The target is a carrier domain-containing protein from Nocardiaceae, and the binder is a small protein of 93 residues.

Target sequence: MSNDRGVIAETITSILSQRPTGAALLMPGAKLSAELGFSSLEFAELSAQLEDVFGHDPYSAGQFPDTVDGIAEYYEQVSAPGASR
Starting binder sequence: DASSARDRLQIVEALQNILDEVIEKRGSKSERGLQRLEAGFQGLVEAAETDPSNEEFLRHVRDFLEALLDLTDDARSRRLARKLRTIIEALAR

The two are predicted to dock like this:
Amino acid sequence: MSNDRGVIAETITSILSQRPTGAALLMPGAKLSAELGFSSLEFAELSAQLEDVFGHDPYSAGQFPDTVDGIAEYYEQVSAPGASR
Amino acid sequence: DASSARDRLQIVEALQNILDEVIEKRGSKSERGLQRLEAGFQGLVEAAETDPSNEEFLRHVRDFLEALLDLTDDARSRRLARKLRTIIEALAR
């Protein structure tokens, strides 16, 4: 629960480490597309790995969060404690 | 526009990478399957370069990915192809 951001960050770091250069560090708040240059294939890998960990992922649900916080918010909202629709 | 063309080029590159991986792992046992993949990829490249319609581009992407899924039995490659289809459709909106 509170470790969701850590797991998400580790997943993204694992994908970055597969690059030939091994180059980019995942800074807090980094944007996957605009700053880290995630390709469509890297987003697909992220989608698959998040699904492995959480059982679902935002990209398959039609959302496109571009930060660790945005991904974490997706998971928080789908388990929201409020009774709203 | 220019950002849409860049997105299409990124998609083509991602599909090329998956195609290359599948061909290497598959070992070229299905000649007709490979011919279908090559023809589909060529149609996809032409659509990305000349066709402004996202709907037609996405149809070529879908056809290519279906042919790729029909050719490969590698679970990782199949899962990535499905996820890539979802990503591509979201980016093309």

Nobody measured binding here: the structures and the effects of the mutations alike were computed by a structure prediction model.

The first design carried A to S at position 14, in the binder's helix 1. The affinity conferred by this mutation was predicted to exceed that of the starting design by a wide margin, so it became the current lead. The starting design had no reliable predicted placement on the target, so the earlier role of A14 could not be read. In the new model, the S14 side chain hydrogen-bonded to the backbone of the target's S40 and L41 and rested against both residues. Serine probably suited this spot because it is small yet polar, whereas alanine has no side-chain group that can hydrogen-bond.

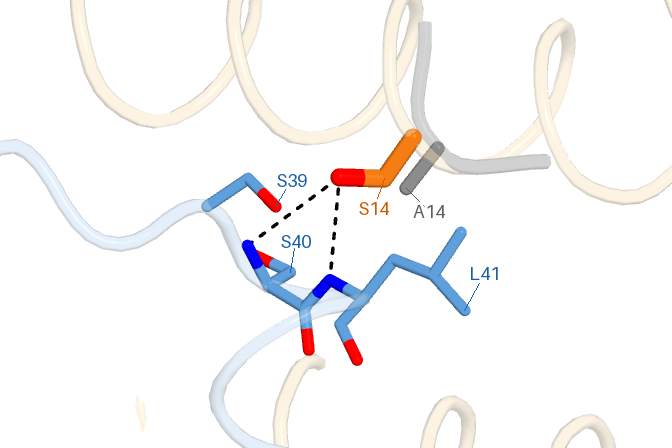
The binder's A14S mutation, with the old side chain in gray, the new one in orange and the target's S39, S40 and L41 in blue. Only one of the repeated predictions is pictured each time, with dashes for its possible hydrogen bonds; a bond that most other predictions lack is treated as absent in the text.

The next design changed R to F at position 76, in the binder's helix 4. Basically, this mutation pushed predicted binding sharply downward, and the current lead stayed in place. R76 had formed a salt bridge with the target's E45. With F76 the model no longer placed the binder dependably, so no new contacts could be read. A likely reason is that phenylalanine carries no charge to pair with a glutamate.

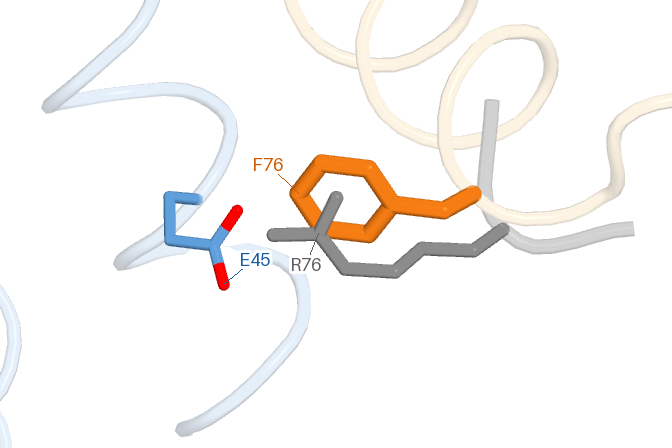
The binder's R76F mutation laid onto the earlier design's pose, near the target's E45.

Two mutations came together in the following design: Q to R at position 10, in helix 1, and K to E at position 83, in helix 4. Within the binder, this pair was predicted to decrease affinity for the target greatly, and the lead was kept. Q10 had rested against the target's S39. K83 had done much more, with salt bridges to the target's E51 and D57, a hydrogen bond to S60, and contact with A44, S47 and A48. The new design had no trustworthy pose. Glutamate at 83 would probably have been repelled by the acids that lysine had paired with, though the two mutations were not tested separately.

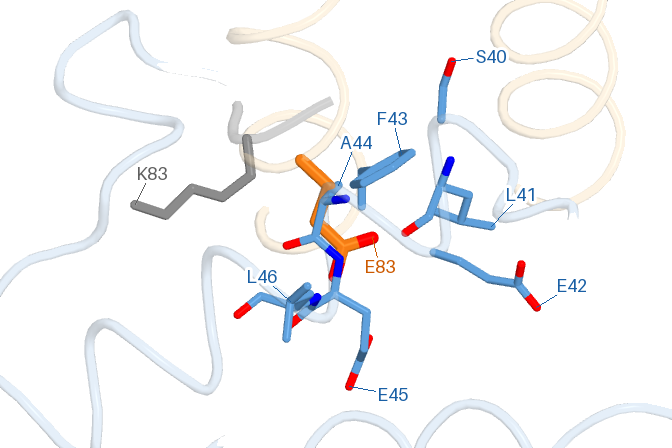
The binder's K83E mutation laid onto the earlier design's pose, near the target's helix residues from S40 to L46.

The next design carried L to F at position 84, in the binder's helix 4. With F84 in place, the target was predicted to be engaged less well than by the current lead, which was retained. Both L84 and F84 lay against the target's S40, L41 and A44, so the change showed up elsewhere. S14 lost its hydrogen bonds to the backbone of S40 and L41 and its contact with S40, while L80 gained contact with L41. The larger aromatic ring may have disturbed the fit around S14.

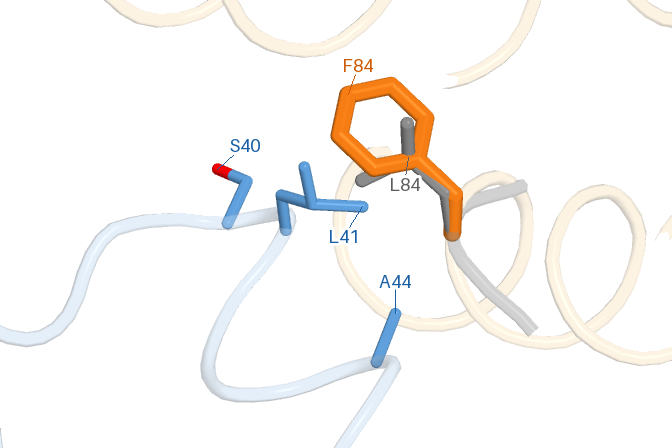
The binder's L84F mutation beside the target's S40, L41 and A44.

Three mutations followed in one design: I to V at position 11, in helix 1, and R to K at 79 and I to V at 87, both in helix 4. The binder carrying them was predicted to bind the target far less readily, so the lead did not change. Position 11 touched the target's S40 only lightly before and after. K79 kept the salt bridges to the target's E51 and D52 but lost R79's hydrogen bond to the backbone of A48. V87 still met S40, F43, A44 and F64 but no longer reached Y59. S14 also lost its contact and hydrogen bond at S40. Valine is smaller than isoleucine, which may explain the lost reach, but the blame cannot be divided among the three.

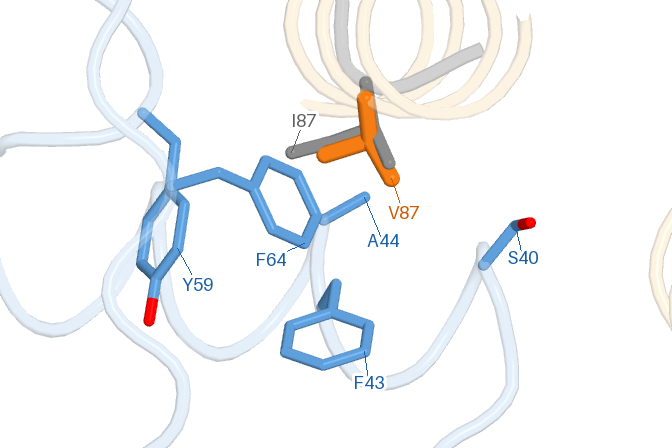
The binder's I87V mutation beside the target's S40, F43, A44, Y59 and F64.

Another triple came next, all in helix 4: R to Q at position 79, L to A at 84 and L to F at 91. The affinity conferred by this set was predicted to trail that of the current lead by a wide margin, and the lead stood. R79 had paired with the target's E51 and D52, L84 had covered S40, L41 and A44, and L91 had touched F64. The model gave the new design no dependable placement. The set removed a positive charge and shrank a greasy side chain, both plausible losses, but their shares are unknown.

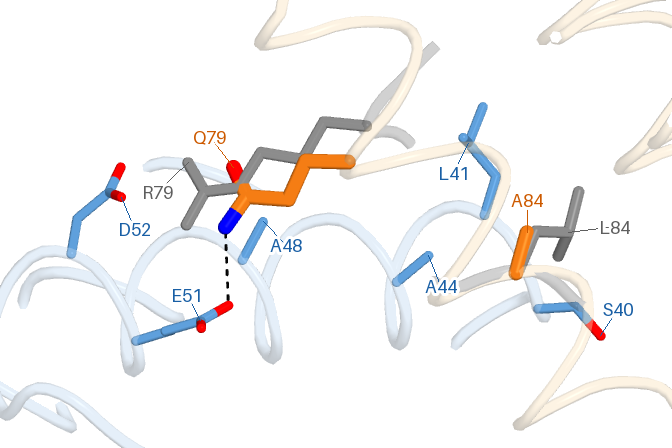
The binder's R79Q and L84A mutations, near the target's S40, L41, A44, A48, E51 and D52.

The following design paired Q to N at position 10, in helix 1, with A to L at position 90, in helix 4. Basically, the pair pushed predicted binding upward, and this design became the current lead. N10 gave up Q10's contact with the target's S39 and held no steady contact of its own. A90 had met only F64, whereas L90 lay against Y59, G62 and F64. The larger hydrophobic side chain probably helped by covering more of the target's loop surface, though the pair was not split.

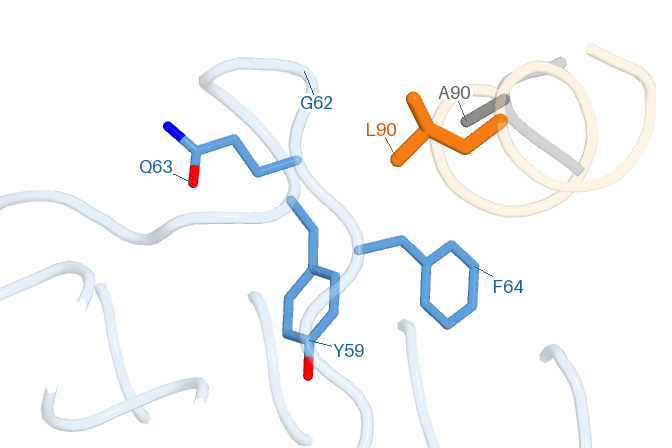
The binder's A90L mutation beside the target's Y59, G62, Q63 and F64.

Next came three mutations in helix 4: R to K at position 79, L to E at 84 and I to V at 87. Within the binder, this set was predicted to decrease affinity for the target greatly, so the lead was kept. K79 held its salt bridges to the target's E51 and D52 but again lost the hydrogen bond to the backbone of A48. E84 kept L84's contacts and added hydrogen bonds to S40 and to the backbone of L41. V87 kept S40 and F43 but lost A44, Y59 and F64. I88 gained contact with S40, while S14 kept only its hydrogen bond to the backbone of L41. The new polar bonds evidently did not make up for the rest, perhaps because a charge sat poorly among hydrophobic neighbors.

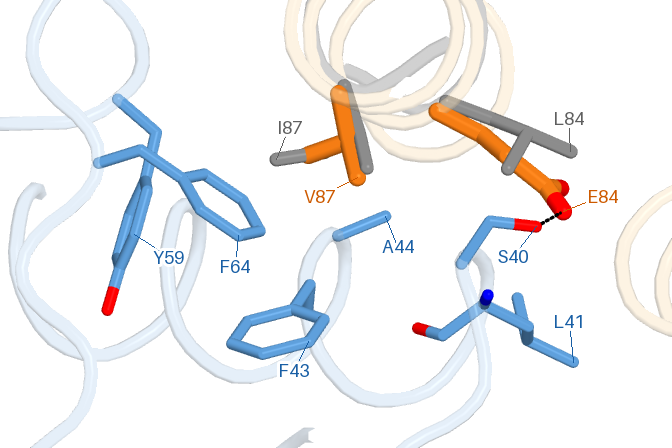
The binder's I87V and L84E mutations beside the target's S40, L41, F43, A44, Y59 and F64.

The next design combined I to V at position 18, in helix 1, with L to M at 80 and I to L at 87, in helix 4. With these in place, the target was predicted to be engaged far less well than by the current lead, which remained. Position 18 kept a slight touch on the target's L41. M80 lost L41 but kept A44 and E45, and L87 lost S40 but kept F43, A44, Y59 and F64. K83 even gained a hydrogen bond to S47. These modest shifts do not account for so large a predicted drop.

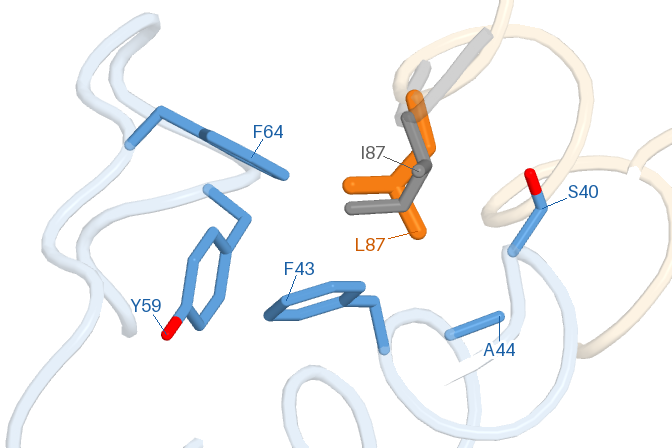
The binder's I87L mutation beside the target's S40, F43, A44, Y59 and F64.

A single mutation followed: I to R at position 87, in helix 4. The binder with R87 was predicted to bind the target far less readily, and the lead was unchanged. R87 kept contact with the target's S40 and F43 but lost A44, Y59 and F64. Nearby, L90 let go of Y59 and G62, and L91 let go of F64; K83 gained a hydrogen bond to S47. A long, charged side chain was probably a poor match for this largely hydrophobic patch.

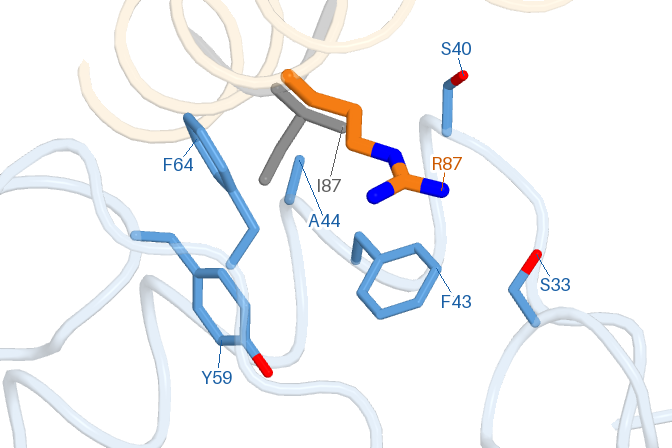
The binder's I87R mutation near the target's S33, S40, F43, A44, Y59 and F64.

The next design changed L to R at position 84, in helix 4. The affinity conferred by this mutation was predicted to trail that of the current lead by a wide margin, so the lead stayed. R84 still met the target's L41 and A44 but not S40, and S14 lost its contact with S40 and its hydrogen bonds to the backbone of S40 and L41. The likely cause was a bulky charge where a compact hydrophobic group had fitted.

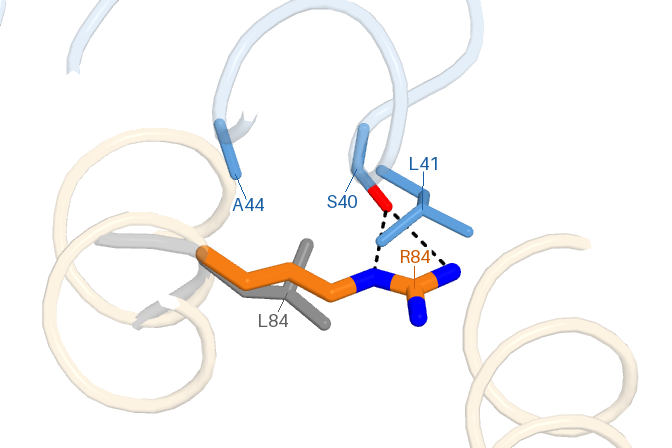
The binder's L84R mutation beside the target's S40, L41 and A44.

Three mutations then came together: N to D at position 10 and E to R at 21, both in helix 1, and L to R at 34, in helix 2. Basically, the set pushed predicted binding sharply upward, and this design became the current lead. N10 had held no steady contact, whereas D10 touched the target's S39 and S40 and hydrogen-bonded to S40, including its backbone. R21 formed a salt bridge with E45, replacing the one from R76. Position 34 met nothing on the target before or after. The new charge pairing at E45 probably helped, but the gain cannot be assigned to one mutation.

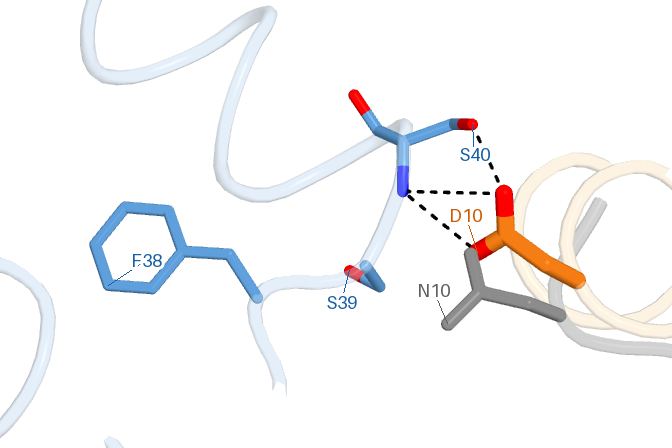
The binder's N10D mutation beside the target's F38, S39 and S40.

The following design carried I to L at position 18, in helix 1. Within the binder, this mutation was predicted to leave affinity for the target about the same, and the lead was kept. I18 had rested against the target's L41, and L18 touched it more lightly. The two side chains are similar in size and equally greasy, which fits the small effect.

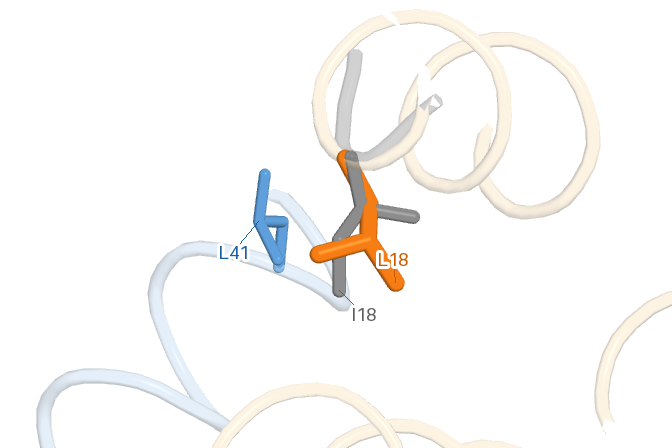
The binder's I18L mutation beside the target's L41.

Next, helix 4 took three aromatic replacements: L to W at position 80, I to Y at 87 and L to Y at 91. With them in place, the target was predicted to be engaged far less well than by the current lead, which held. L80 had met the target's L41, A44 and E45, I87 had met S40, F43, A44, Y59 and F64, and L91 had met F64. The new design had no dependable pose. Three larger side chains may simply have been too much for the space, though none was tested alone.

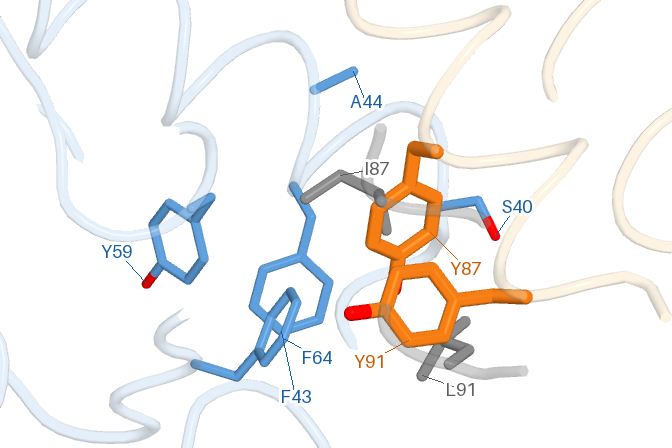
The binder's I87Y and L91Y mutations, near the target's S40, F43, A44, Y59 and F64.

The next design paired L to I at position 84 with I to V at position 87, both in helix 4. The binder with this pair was predicted to bind the target far less readily, so the lead remained. L84 had covered the target's S40, L41 and A44, beside I87's contacts with S40, F43, A44, Y59 and F64. No reliable placement came back. Both replacements were still hydrophobic, so shape may have mattered here as well as greasiness.

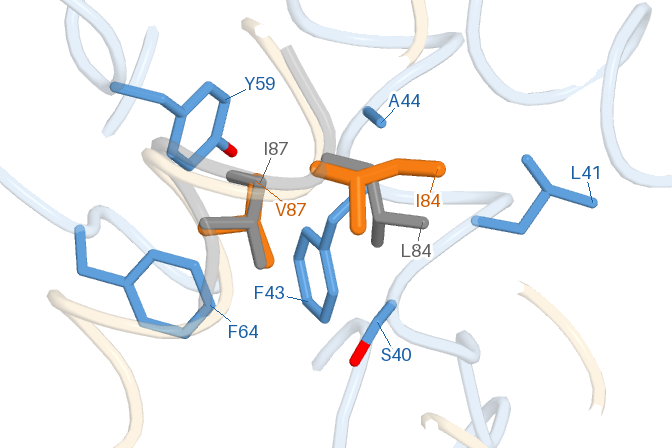
The binder's I87V and L84I mutations, near the target's S40, L41, F43, A44, Y59 and F64.

Another design changed L to H at position 90, in helix 4. The affinity conferred by this mutation was predicted to trail that of the current lead, which was kept. L90 had lain against the target's Y59 and G62; H90 met F64 instead, and L91 lost its own contact with F64. Histidine is more polar than leucine, which probably made it a weaker partner for this surface.

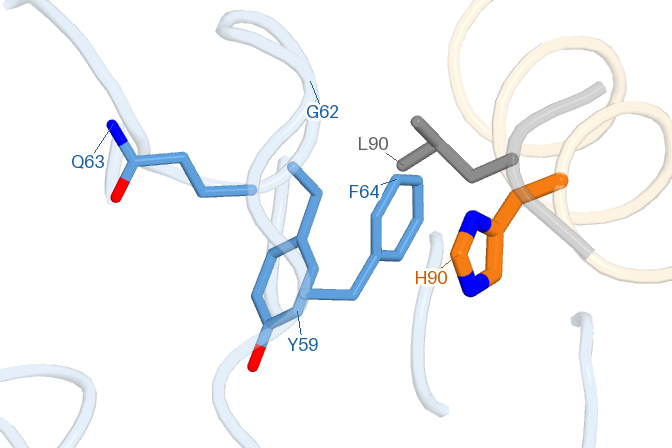
The binder's L90H mutation beside the target's Y59, G62, Q63 and F64.

The best design overall was the one that brought in D10, R21 and R34, on top of S14 and L90. It was predicted to bind far better than the starting design, and its modelled interface was a confident one.

Final binder sequence: DASSARDRLDIVESLQNILDRVIEKRGSKSERGRQRLEAGFQGLVEAAETDPSNEEFLRHVRDFLEALLDLTDDARSRRLARKLRTIIELLAR

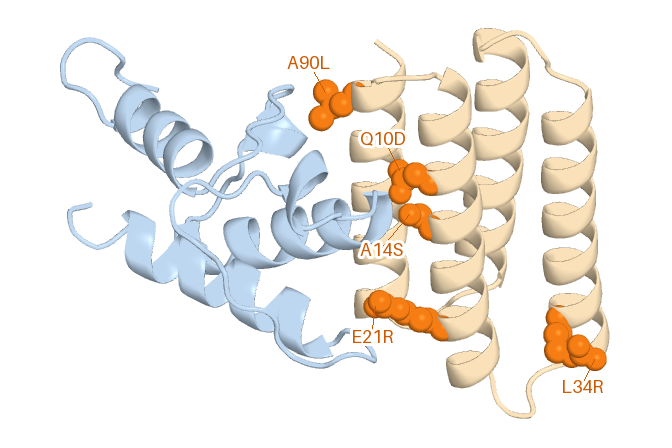
The whole final complex, with the target in pale blue, the binder in pale orange and the side chains that differ from the start as orange spheres.

For this target, the predictions favor a hydrophobic strip along the binder's helix 4, flanked by charges. Position 87 carries much of it and favors isoleucine against the target's S40, F43, A44, Y59 and F64: arginine alone was costly, and valine, leucine and tyrosine appeared only in combinations that fared badly. Position 84 favors leucine, since phenylalanine and arginine each did worse alone. Leucine also looks best at position 90, ahead of histidine and, less certainly, alanine. L80 and L91 belong to the same strip, but their replacements were never tested singly.

Around the strip, the target's E45, E51, D52 and D57 call for positive side chains: R79, K83, and an arginine at 21 or 76 to meet E45. The evidence for 79, 83 and 21 comes from combined mutations. On helix 1, a small polar serine at 14 suits the backbone of S40 and L41, aspartate at 10 probably helps at S39 and S40, and position 18 accepts isoleucine or leucine equally. The things to avoid are charge at 84 or 87, an acid at 83, and extra bulk at 84.